The target is a type II toxin-antitoxin system toxin of the PemK/MazF family, from Bacillota. Its binding site spans strands, loops and helices, mixing hydrophobic patches with many positively charged side chains.

Target sequence: MQTENKEKVKRGEIYLHDFGNNAGSIQNGVRPVLVVQCDEGNQASMTTVVAALTSVIKKRYLPSHIILGDKFGLKEPSMVMLEQLKTVNQSELVEYIGFVDNEYLLRKVNHGLKKALGLWVDKPQKHKGDIRCLCPACLQAYKKTQNYIVRRLDPLASKREKCDKCDNMGWDYIIYERCTSTGDKEVQADE

Starting binder, a 90-residue minibinder: GKLTKAEYEQLLADYRELKAEYPQFKIDLAEFKPFAAQQIDNSRANGASEEDYYEYKDYYEYEIDVDKVDIKAMKWALAAMAQTLAENLQ

Nothing here has been assayed: the structures and the effects on binding are all model predictions. Each trial is compared with the parent sequence, the best design up to that point.

## Trial 1: E63P

Problem: What does E63P do in the binder's second helix?

Solution: Predicted binding is sharply reduced. E63 makes a salt bridge and a backbone hydrogen bond with target R151. The variant cannot be placed reliably, but proline removes the charge and tends to distort helices, and either could be responsible.

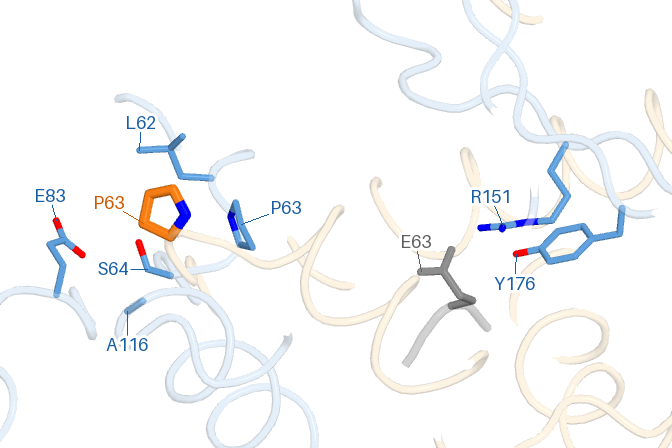
E63P laid onto the parent's pose, with the old side chain gray, the new one orange and target residues, including R151 and Y176, blue. These views use one predicted model apiece and draw its polar contacts as dashes; some don't hold up in repeat predictions, and the text doesn't count them.

## Trial 2: F32E + M74F

Problem: How does the binder fare with F32E + M74F, one replacement in each helix?

Solution: It comes out far behind in the prediction. F32 rests against target I149, R151 and Y176, whereas glutamate offers only a salt bridge to R151. Position 74 touches target P155 either way. The binder shifts, gaining contacts with target R160 and Y173 but losing others with L156 and K143. This trial cannot divide the blame.

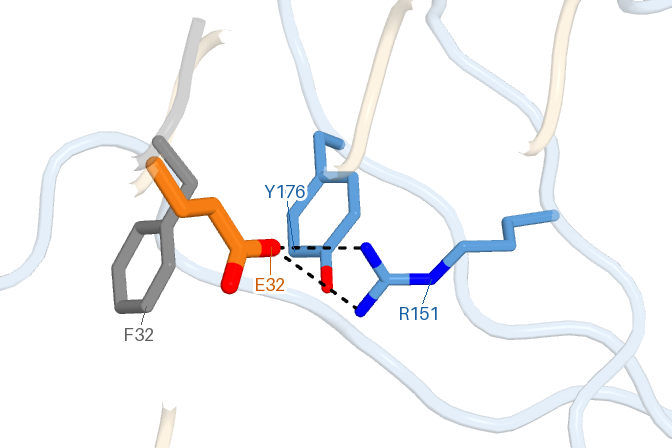
F32E near target R151 and Y176, with the parent laid onto the new pose.

## Trial 3: D70Y

Problem: What happens when D70Y puts an aromatic ring on the binder's second helix?

Solution: Predicted binding is improved, and D70Y joins the parent sequence. Aspartate touches only target P155. Tyrosine also lies against R60, D154 and L156 and hydrogen-bonds to D154, so fuller coverage of these loops probably helps. Elsewhere, binder E63 gains a salt bridge to target R60.

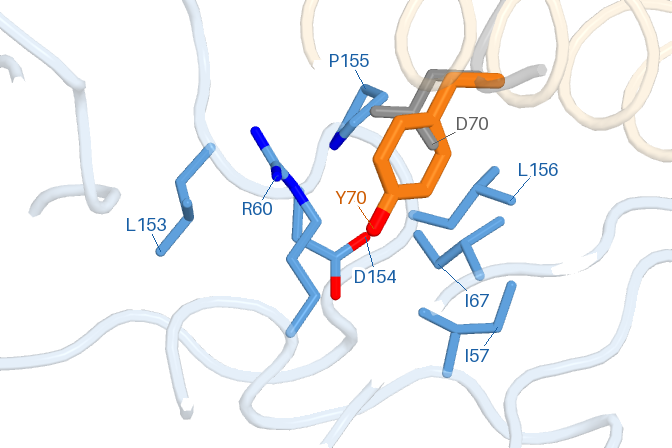
D70Y among target R60, D154, P155 and L156, with the parent laid onto the new pose.

## Trial 4: Q24G + D28S

Problem: What is the effect of Q24G + D28S in the first helix?

Solution: The pair is expected to hurt badly. Binder Q24 only grazes target K143, while D28 forms a salt bridge with it. No trustworthy pose emerges for the variant. The missing charge may matter, as may glycine's tendency to loosen a helix.

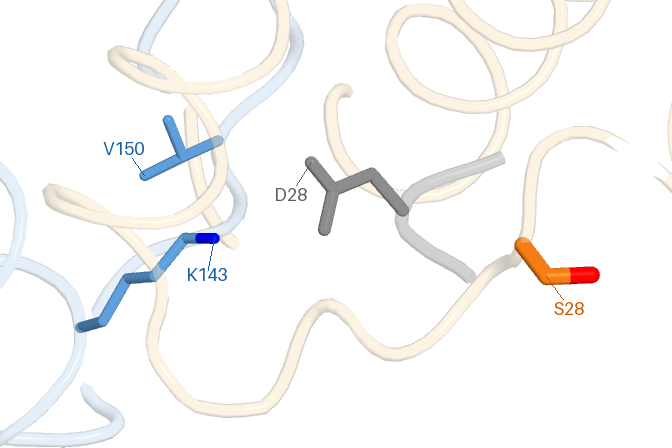
D28S laid onto the parent's pose, beside target K143 and V150.

## Trial 5: Y62R

Problem: Does Y62R, trading a ring for a positive charge in the second helix, change anything?

Solution: Predicted binding is essentially unchanged, and the parent sequence stays. Y62 nestles among target I66, I67, Y104, L105 and K108 and hydrogen-bonds to the I67 backbone. Arginine gives this up and sits near the like charge of K108. The contacts do not explain why that costs so little.

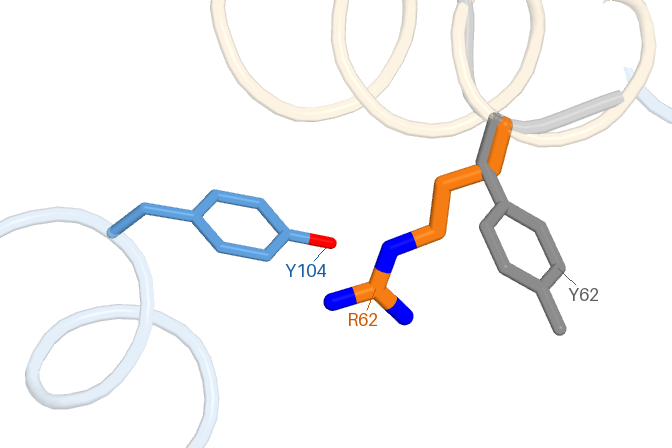
Y62R beside target Y104, with the parent laid onto the new pose.

## Trial 6: K72R

Problem: How does K72R, which keeps a positive charge on the second helix, compare?

Solution: It is predicted to diminish binding greatly. Binder K72 forms a salt bridge with target D70. Arginine could do so in principle, but the variant has no dependable pose. Its broader tip may fit less well, though that is conjecture.

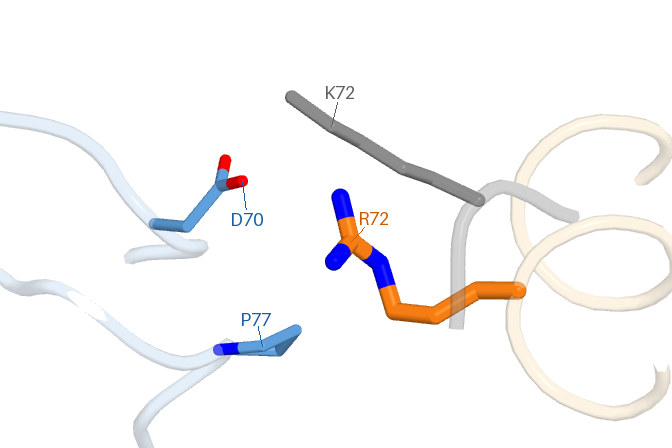
K72R laid onto the parent's pose, near target D70 and P77.

## Trial 7: Y70F + A73L

Problem: What comes of Y70F + A73L, about a turn apart on the second helix?

Solution: The pair comes out ahead in the prediction, and both are carried forward. Phenylalanine loses the hydrogen bond to target D154 and the contact with L156, but stays against R60, D154 and P155 and adds I57. Where alanine hardly reaches target L156, leucine meets both L156 and P77. Better hydrophobic coverage is a plausible reason, though neither replacement can be credited alone.

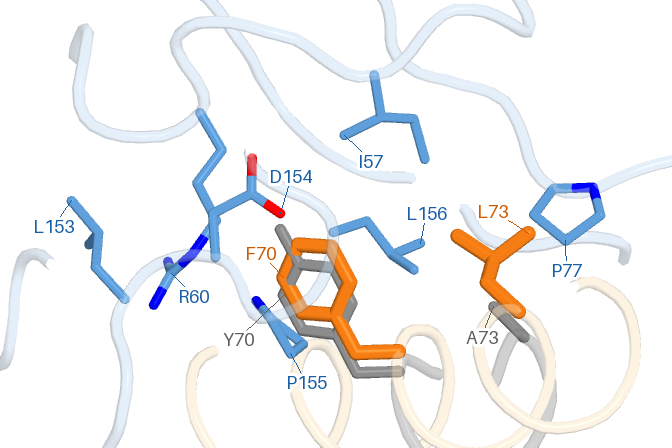
Y70F + A73L with target I57, R60, P77, D154, P155 and L156.

## Trial 8: F32M + Y59D

Problem: What if F32M + Y59D replaces an aromatic residue in each helix?

Solution: Predicted binding falls steeply. In the parent sequence, both rings lean on target Y176. F32 also meets target I149 and R151, while Y59 meets H127 and K128 and hydrogen-bonds to Y176. The variant's placement is uncertain, but a flexible methionine and a short aspartate seem unlikely to reproduce this cluster. Their separate effects are unknown.

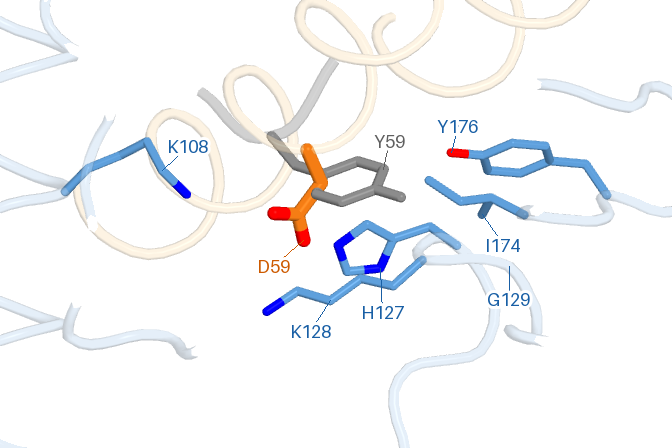
Y59D laid onto the parent's pose, near target H127, K128 and Y176.

## Trial 9: K72M

Problem: What does K72M, a neutral side chain of similar shape, do in the second helix?

Solution: It is expected to hurt severely. Methionine cannot make lysine's salt bridge to target D70, and the model finds no convincing pose. Since arginine also fares poorly, the position seems to depend on lysine's shape and charge together.

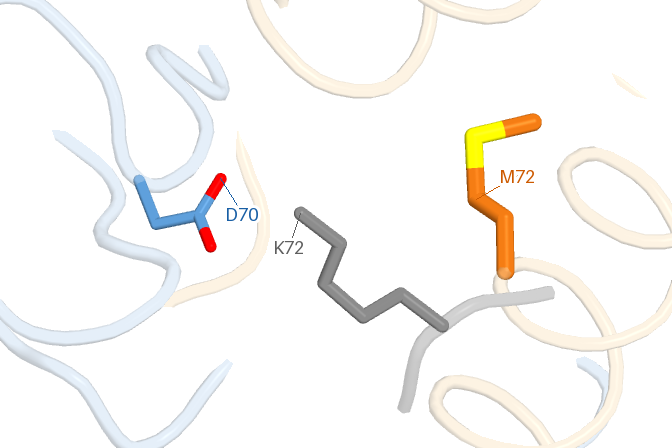
K72M laid onto the parent's pose, beside target D70.

## Trial 10: Y54Q

Problem: How does the design respond to Y54Q, early in the second helix?

Solution: The replacement is predicted to boost binding and enters the parent sequence. Tyrosine and glutamine both lie against target R107, so the contacts leave the gain unexplained. A flexible polar side chain may simply suit that charged neighbour.

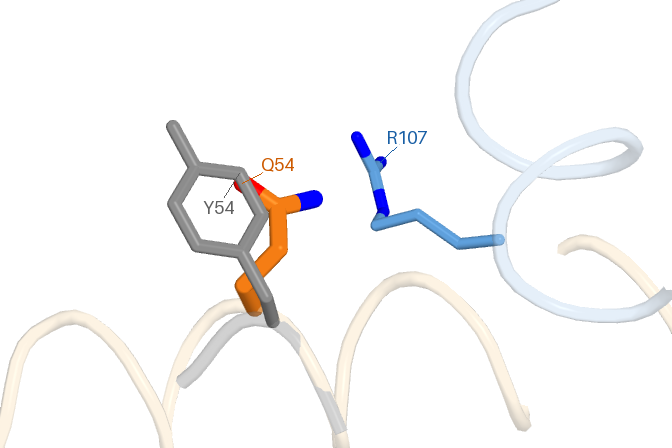
Y54Q beside target R107.

## Trial 11: F25W + L73F

Problem: What follows when F25W + L73F enlarges a side chain on each helix?

Solution: The variant lands far behind in the prediction. Tryptophan keeps F25's contact with target P155 but loses R152, and F73 reaches the same target P77 and L156 as leucine. Some contacts appear elsewhere, but binder E17 and L18 let go of target W171 and L156, respectively. Extra bulk at either position may disturb the fit.

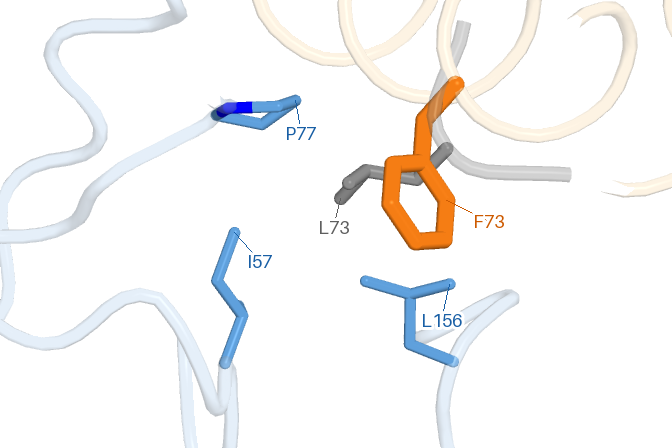
L73F among target I57, P77 and L156.

## Trial 12: E63M

Problem: What happens with E63M, a hydrophobic replacement in the second helix?

Solution: Predicted binding is greatly reduced. E63 forms salt bridges with target R60 and R151, while methionine makes neither and merely brushes target I174 and Y176. Methionine is comfortable in helices, so the lost charge pairing is the likelier cause.

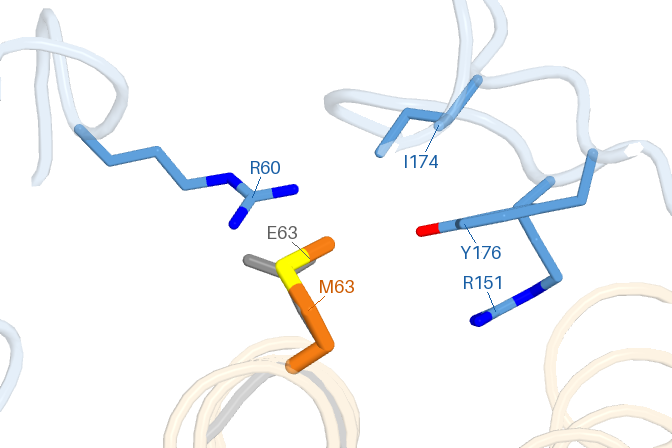
E63M with target R60, R151, I174 and Y176.

## Trial 13: E63R

Problem: And if E63R reverses the charge at that position?

Solution: This is also expected to hurt heavily. Arginine loses glutamate's links to target R60 and R151 and only skims L153, I174 and Y176. Proline, methionine and arginine all lack a negative charge, which suggests that the target's arginines need an acidic partner here.

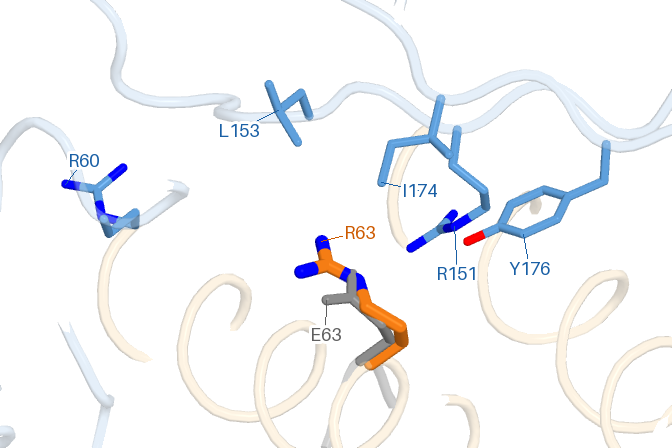
E63R with target R60, R151, L153, I174 and Y176.

## Trial 14: F32E

Problem: What does F32E do on its own in the first helix?

Solution: It is predicted to diminish binding by a wide margin. Glutamate stays against target R151 and adds a salt bridge, but abandons I149 and Y176. Binder E63 also loses its backbone hydrogen bond with R151. A new charge pair apparently cannot make up for the ring's packing, and F32E alone may be enough to explain trial 2.

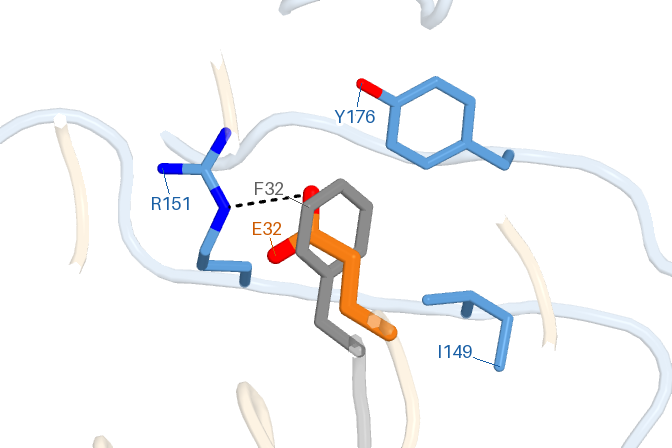
F32E among target I149, R151 and Y176.

## Trial 15: D58G

Problem: What is the result when D58G removes a side chain from the second helix?

Solution: The prediction is about level, so the parent sequence is kept. D58 touches target Y104 and forms a salt bridge with R107, whereas glycine scarcely reaches Y104. New contacts may compensate, including a salt bridge from binder D65 to target K71.

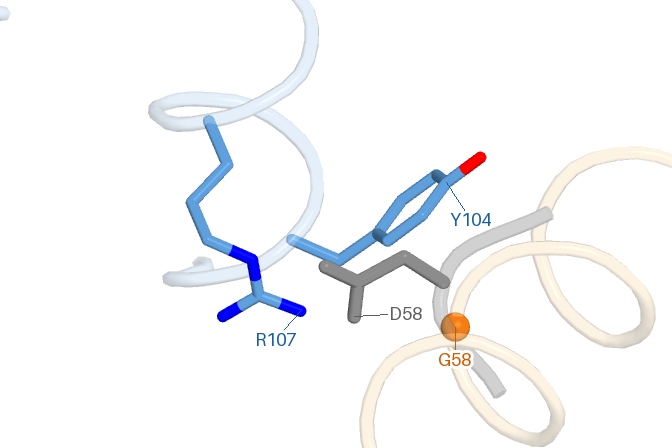
D58G beside target Y104 and R107.

## What this target wants

The best design is that of trial 10. It differs from the start by Y54Q + D70F + A73L and comes out far ahead of it in the prediction, with a confidently modelled interface.

Final sequence: GKLTKAEYEQLLADYRELKAEYPQFKIDLAEFKPFAAQQIDNSRANGASEEDYQEYKDYYEYEIDVDKVFIKLMKWALAAMAQTLAENLQ

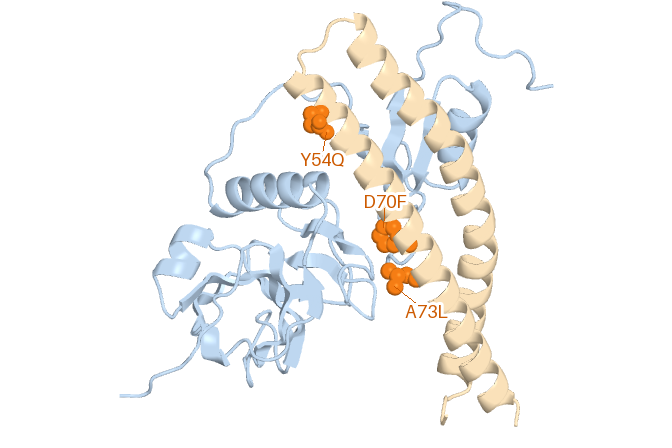
The final complex, with the target pale blue, the binder pale orange and the side chains that differ from the start as orange spheres.

The predictions favor well-placed charges: binder E63 facing target R60 and R151, and lysine specifically at binder position 72, facing target D70. Binder D28, opposite target K143, also looks worth keeping, although it is only replaced as part of a pair.

For packing, they favor phenylalanine at binder position 32, against target I149, R151 and Y176, probably supported by binder Y59. Binder F70 and L73 together cover the loops around target P77, P155 and L156. Glutamine is preferred to tyrosine at binder position 54, while positions 58 and 62 each tolerate the one replacement tried, despite their contacts.

The predictions argue against removing the acid at binder position 63, replacing K72 even conservatively, or enlarging positions 25 and 73 together. They also disfavor trading the F32 ring for an acid, however positive the surrounding target surface looks.